A phenylalanine, set in a loop between an asparagine and a proline, was the landmark of this site on nucleoside 2-deoxyribosyltransferase from Hypocreales. A small helical binder was modelled against it and mutated in rounds, each starting from the best design so far, called the template. All structures and binding effects described here were computed, and none was measured in a laboratory.

Target sequence: MSASIVLAPERPAPDSGSRKAIFLAGTTSPTGEPDWRLTLTDALSNFPITIYNPKRNDWDAIWKEDFSDDRWAEQVQWELEMQDKADIVVVFLHGVSPAPISLLELGLCVKSGRAIVCALEGYTKRGNVEAVCRRYGAKLVSLEKDLIDAVIERLSQL

Starting binder: MSLDALLERFEKGEADEDNLAELAEYKKESEKDPELRKAMYTALAKKPKSESAKKNFEAVSDLLA

The two are predicted to dock like this:
Amino acid sequence: MSASIVLAPERPAPDSGSRKAIFLAGTTSPTGEPDWRLTLTDALSNFPITIYNPKRNDWDAIWKEDFSDDRWAEQVQWELEMQDKADIVVVFLHGVSPAPISLLELGLCVKSGRAIVCALEGYTKRGNVEAVCRRYGAKLVSLEKDLIDAVIERLSQL
Amino acid sequence: MSLDALLERFEKGEADEDNLAELAEYKKESEKDPELRKAMYTALAKKPKSESAKKNFEAVSDLLA
Repeated sequence: MSASIVLAPERPAPDSGSRKAIFLAGTTSPTGEPDWRLTLTDALSNFPITIYNPKRNDWDAIWKEDFSDDRWAEQVQWELEMQDKADIVVVFLHGVSPAPISLLELGLCVKSGRAIVCALEGYTKRGNVEAVCRRYGAKLVSLEKDLIDAVIERLSQL
Repeated sequence: MSLDALLERFEKGEADEDNLAELAEYKKESEKDPELRKAMYTALAKKPKSESAKKNFEAVSDLLA
């Protein structure tokens, strides 16, 4: 079976629990380049995996970012739950933005050995990300194509 | 045939029933040979260029599921 895409706030099918799952954390800001989540998803399209994609097209910047807004709360709860379920948490960091929530998500998952991090050279806090990855043994790459290769290698090991 | 030659047939959409059976034997060996497993997963990263190649990739994916 080809890759299954679960886009927030949808939940994976009940019978998908045996498939390896990948969560796509990281930069959501426009970069002027193709969307890295779509590039990675396309590269993995033939793999027998489930991809949890938090970047929905109907996200609205008007939403309050606290628990007074049920739409925001649903999204954040979905993100935390899918990250907990994923076998691989991909963290992609582009220099276009500081991505503070992505850094928080890296901190939540790095000790479990599930993180694969791509921090491009333009990312301002790349040095701190490198220090975290070195300390906890997380895979860190500098190029998007190397991220794809690292994910494929990890899948072959699971 | 070698795993590389076999996977090339799948990539081209030229695999037959005997090729699928041979690939299944490689899948069994891959459970204790990481290089074979990596080669099979690396093949899934390629882009099928025809409907027959896409069906071949689905068979490889199902085998590895």

The binder's third helix lay against target Phe47 and the target's C-terminal helix. The following binder loop reached target Asp42 and Asn46, while the fourth helix and the chain's end met target Met1, Asn46 and Pro48.

## Round 1: positions 33 and 42

Carrying p.Asp33Asn/p.Thr42Val, the binder was predicted to attach more firmly. Binder residue 33, in a loop, had no lasting target contact in either form, and residue 42, in the third helix, only grazed target Ile152 before and after. Valine may have suited that nonpolar neighbor better than threonine, but the contacts did not explain the gain, and neither mutation was tried alone. Both entered the template.

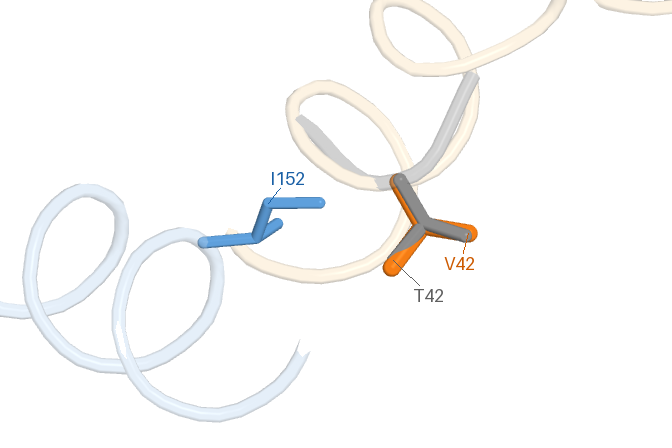
The p.Thr42Val mutation near target Ile152, with the old side chain gray, the new one orange and target residues blue. These views use one predicted model apiece and draw its polar contacts as dashes; only those that persist from model to model count as bonds in the text.

## Round 2: positions 37 and 44

As modelled, p.Arg37Lys/p.Leu44Phe was a large loss for binding. In the third helix, binder Arg37 had hydrogen-bonded to the backbone of target Ser156 and Leu158, while Leu44 had rested against target Asn46 and Phe47. The variant could not be placed reliably. Lysine lacks arginine's broad hydrogen-bonding group and phenylalanine needs more room than leucine, so either could have been responsible.

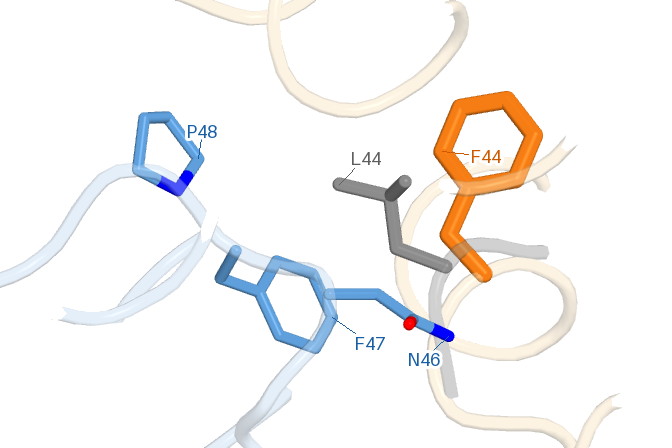
The p.Leu44Phe mutation with target Asn46, Phe47 and Pro48.

## Round 3: position 64

According to the prediction, p.Leu64Ser made the binder much worse at holding the target. Binder Leu64, in the fourth helix, had only brushed target Pro48, yet serine left the binding position uncertain. So light a contact hardly explained this; leucine may also have supported the binder's own fold.

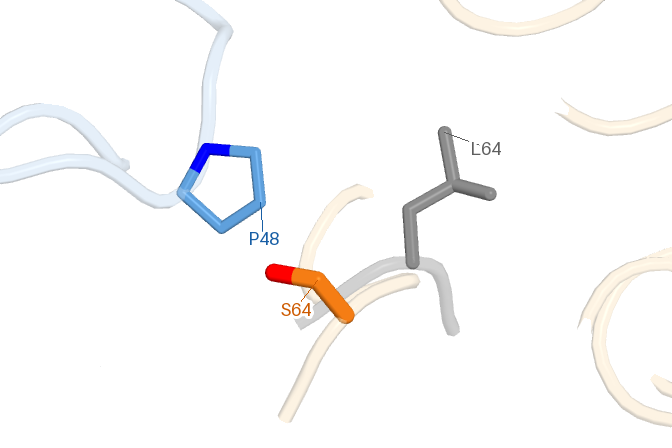
The p.Leu64Ser mutation near target Pro48.

## Round 4: positions 46 and 48

The p.Lys46Thr/p.Pro48Gln variant's computed affinity fell sharply. In the binder's loop, the backbone of Lys46 had hydrogen-bonded to target Asn46, which binder Pro48 skimmed. No dependable arrangement emerged for the variant. Adding a branched threonine and removing a rigid proline could each have reshaped the loop.

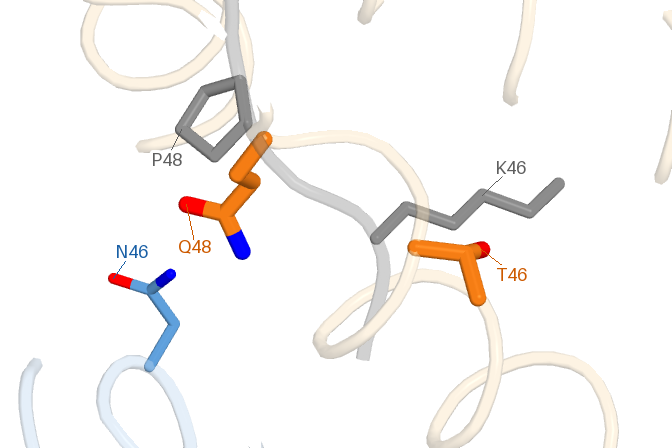
The p.Lys46Thr/p.Pro48Gln mutations near target Asn46.

## Round 5: position 61

The p.Ser61Arg variant was predicted to bind far worse than the template. From the fourth helix, binder Ser61 had hydrogen-bonded to the backbone of target Met1 and Asn46. With arginine the model found no convincing fit, perhaps because a long side chain could not occupy a space bridged by a small hydroxyl.

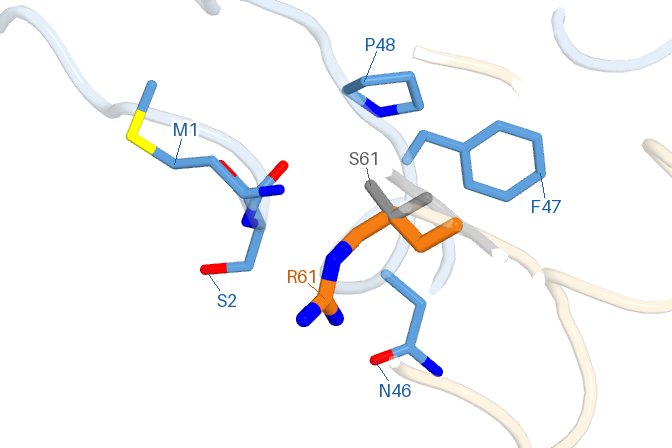
The p.Ser61Arg mutation with target Met1, Ser2, Asn46, Phe47 and Pro48.

## Round 6: position 61

With p.Ser61Thr, the binder was expected to attach less firmly. Threonine touched target Asn46 but lost serine's hydrogen bonds, and binder Leu44 and Phe57 stopped packing against Asn46. Binder Lys38 gained a salt bridge to target Glu153, and binder Lys47 a hydrogen bond to the backbone of target Asp42, without making up the difference. Even an added methyl group seemed to disturb the fit.

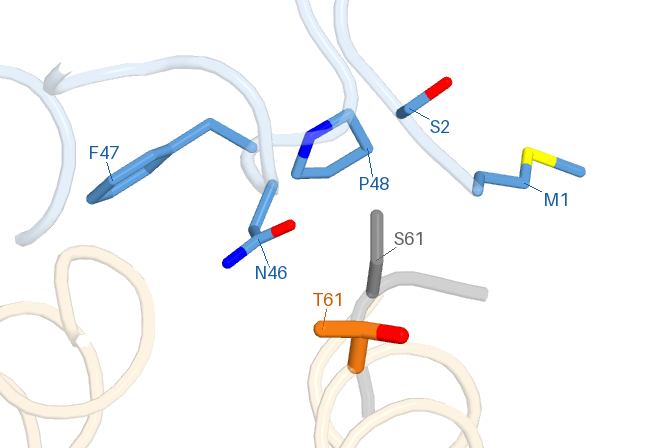
The p.Ser61Thr mutation with target Met1, Ser2, Asn46, Phe47 and Pro48.

## Round 7: position 48

On its own, p.Pro48Gln was a predicted loss for binding. The binder's proline had made only a glancing contact with target Asn46, and the glutamine variant had no well-defined placement. Proline probably mattered by restraining the loop. The decline was milder than in round 4, suggesting that p.Lys46Thr had added to that loss.

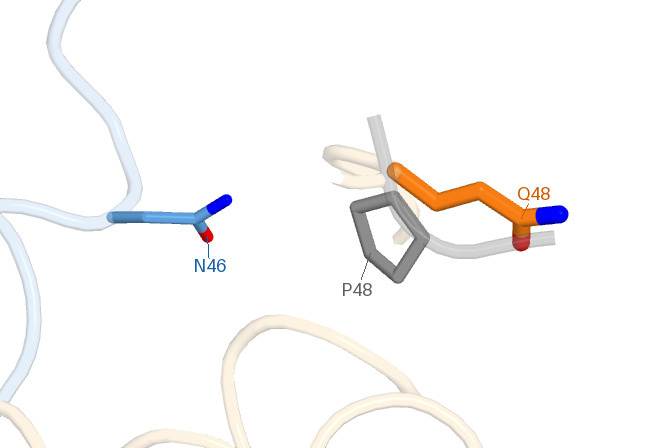
The p.Pro48Gln mutation near target Asn46.

## Round 8: position 57

In the model, p.Phe57Val made the binder worse at holding the target. This fourth-helix residue lay against target Asn46 in both forms, but with valine, binder Leu44 lost its packing there. The Lys38 and Lys47 contacts of round 6 reappeared, again without a net benefit. The larger ring may have helped keep neighboring binder residues in position.

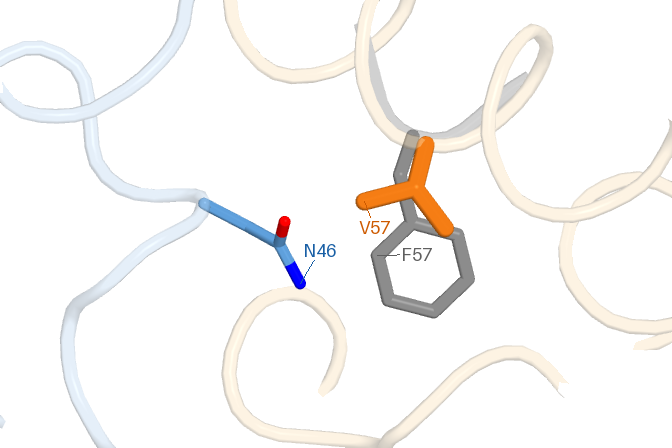
The p.Phe57Val mutation beside target Asn46.

## Round 9: position 41

The p.Tyr41Val variant's predicted affinity decreased greatly. Binder Tyr41, in the third helix, had spread across target Phe47, Leu155 and Ser156. With valine, no trustworthy complex was obtained. Although nonpolar, it was presumably too short to cover a patch spanning both the target's loop and its helix.

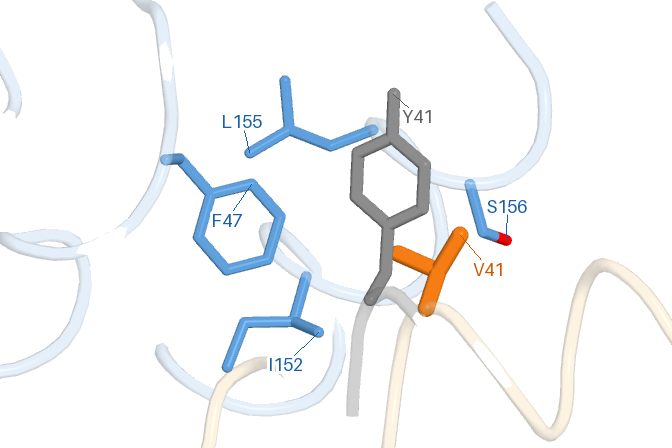
The p.Tyr41Val mutation with target Phe47, Ile152, Leu155 and Ser156.

## Round 10: position 62

According to the prediction, the p.Asp62Glu variant bound better than the template. Binder Asp62, in the fourth helix, had hydrogen-bonded to the backbone of target Met1, whereas glutamate made no persistent target contact. Binder Ser61 also exchanged its bond to Met1 for one to target Ser2. These shifts did not clearly explain the gain, though glutamate generally favors a helix more than aspartate does. The mutation was carried forward.

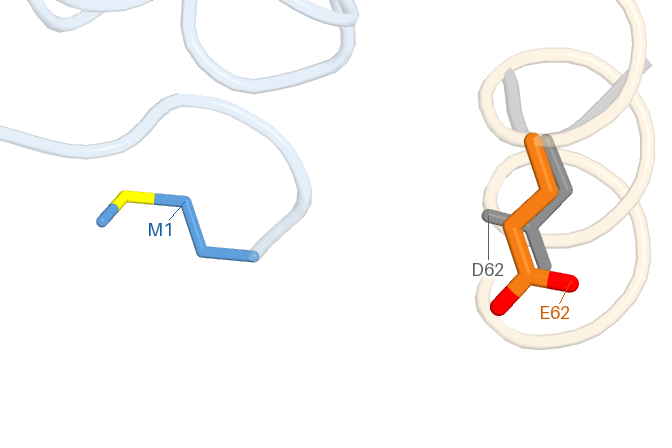
The p.Asp62Glu mutation near target Met1.

## Round 11: position 44

Carrying p.Leu44Ile, the binder was predicted to attach much less firmly. Binder Leu44 had fitted against target Asn46 and Phe47 while its backbone hydrogen-bonded to Asn46. Its isomer could not be positioned with confidence. Isoleucine branches closer to the backbone, so shape apparently mattered as well as hydrophobicity, a reading compatible with round 2.

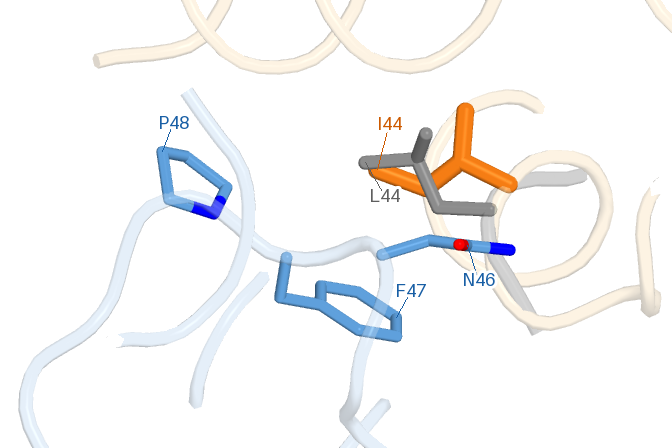
The p.Leu44Ile mutation with target Asn46, Phe47 and Pro48.

## Round 12: position 41

By computation, p.Tyr41Asn was a severe loss for binding. The binder's aromatic cover over target Phe47, Leu155 and Ser156 was removed, and the complex became uncertain. Polar asparagine and nonpolar valine had both fared badly, which pointed to the ring's size and flat face as the missing features.

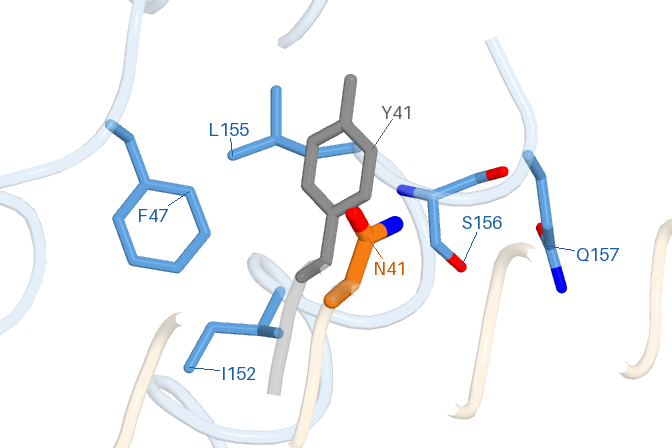
The p.Tyr41Asn variant laid onto the earlier design's pose, with target Phe47, Ile152, Leu155, Ser156 and Gln157.

## Round 13: position 61

Repeated on the newer template, p.Ser61Arg made the modelled binder far worse at holding the target. Binder Ser61 had by then been hydrogen-bonding to target Ser2 and the backbone of target Asn46. Arginine again gave no reliable placement, so the neighboring glutamate had apparently done nothing to accommodate it.

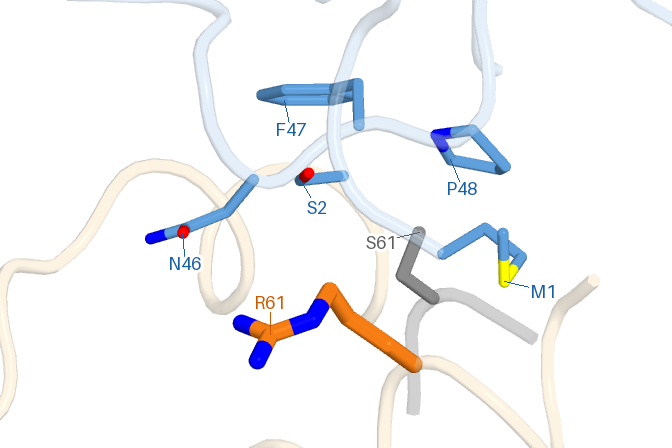
The p.Ser61Arg mutation with target Met1, Ser2, Asn46, Phe47 and Pro48.

## Round 14: position 45

The p.Ala45Phe variant's expected affinity dropped steeply. Binder Ala45, in the third helix, had sat directly against target Phe47, and the variant found no credible seat. Two aromatic rings can pair well, but here there was probably room for little more than alanine's methyl group.

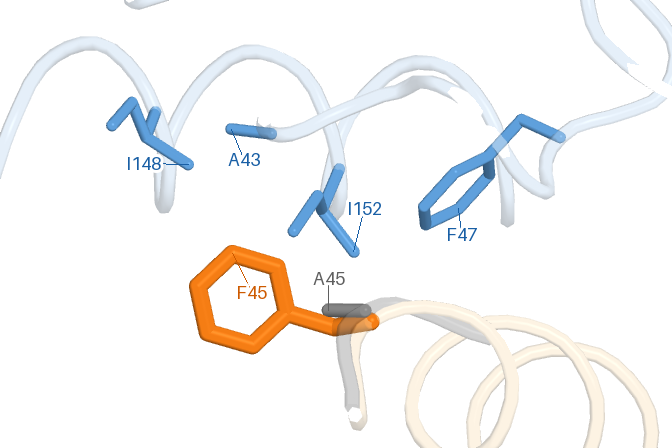
The p.Ala45Phe mutation with target Ala43, Phe47, Ile148 and Ile152.

## Round 15: position 61

According to the prediction, the p.Ser61Glu variant bound much worse than the template. The binder lost the hydroxyl that linked it to target Ser2 and Asn46, and its placement became doubtful. With positive, negative and neutral replacements all unfavorable, size and hydrogen-bond geometry seemed more important than charge.

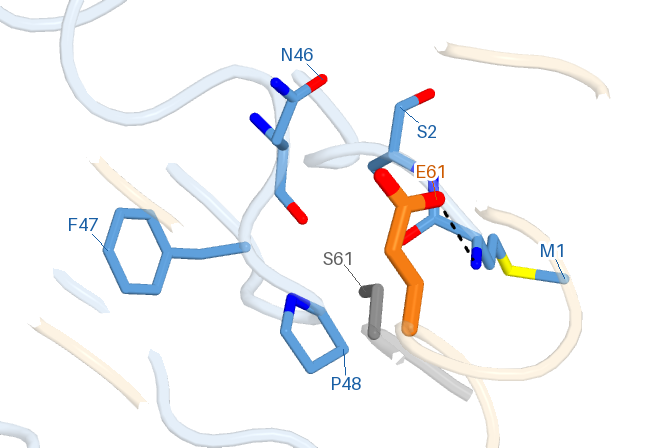
The p.Ser61Glu mutation with target Met1, Ser2, Asn46, Phe47 and Pro48.

## Round 16: position 43

With p.Ala43Leu, the binder was predicted to attach more firmly. Neither side chain at this third-helix position kept contact with the target. Elsewhere, binder Tyr41 gained packing against target Ile152, and binder Lys38 against target Ser156. Binder Phe57 left target Asn46, binder Ser61 lost its bond to target Ser2, and binder Glu35 approached the like-charged target Glu153. The benefit was presumably indirect, perhaps through internal packing that adjusted the helix. The mutation was kept.

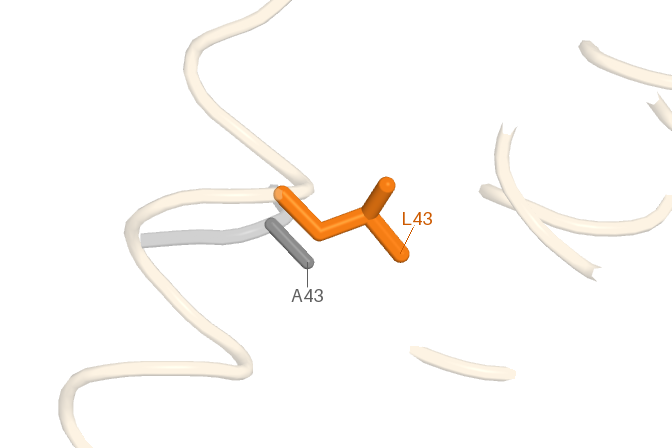
The p.Ala43Leu mutation, with no target residue close enough to be drawn.

## The resulting design

The best design overall carried p.Asp33Asn/p.Thr42Val/p.Ala43Leu/p.Asp62Glu. It was predicted to bind far better than the starting binder, with a confidently modelled interface in which binder Glu62 now lay against target Met1.

Final binder: MSLDALLERFEKGEADEDNLAELAEYKKESEKNPELRKAMYVLLAKKPKSESAKKNFEAVSELLA

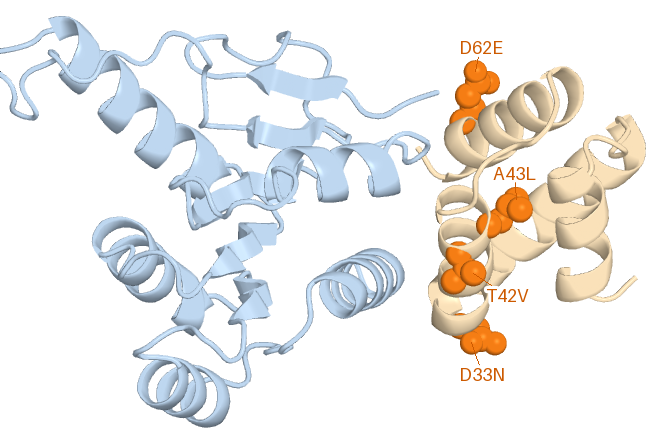
The whole final complex, with the target pale blue, the binder pale orange and side chains that differ from the start as orange spheres.

## What the predictions favored

Around target Phe47, the predictions favored a close fit from three binder residues: a broad aromatic ring at 41, also covering target Ile152, Leu155 and Ser156; leucine at 44; and a small alanine at 45. Near target Met1 and Asn46, they favored the compact hydroxyl of binder Ser61. Binder Pro48, Phe57 and Leu64 were also worth keeping, possibly as structural supports.

Polar contacts bordered this core. Binder Arg37 bonded to the backbone of target Ser156, and the backbones of binder Leu44 and Lys46 bonded to target Asn46. Binder Lys38 and Lys47 formed salt bridges with target Glu153 and Asp42, respectively. None of these interactions was tested in isolation.

The changes to avoid were shrinking binder residue 41, enlarging 45 or 61, altering the branching at 44 and removing the loop's proline. The predicted gains came from positions with light or no target contact, so the favored approach was to preserve the fitted core and refine its surroundings.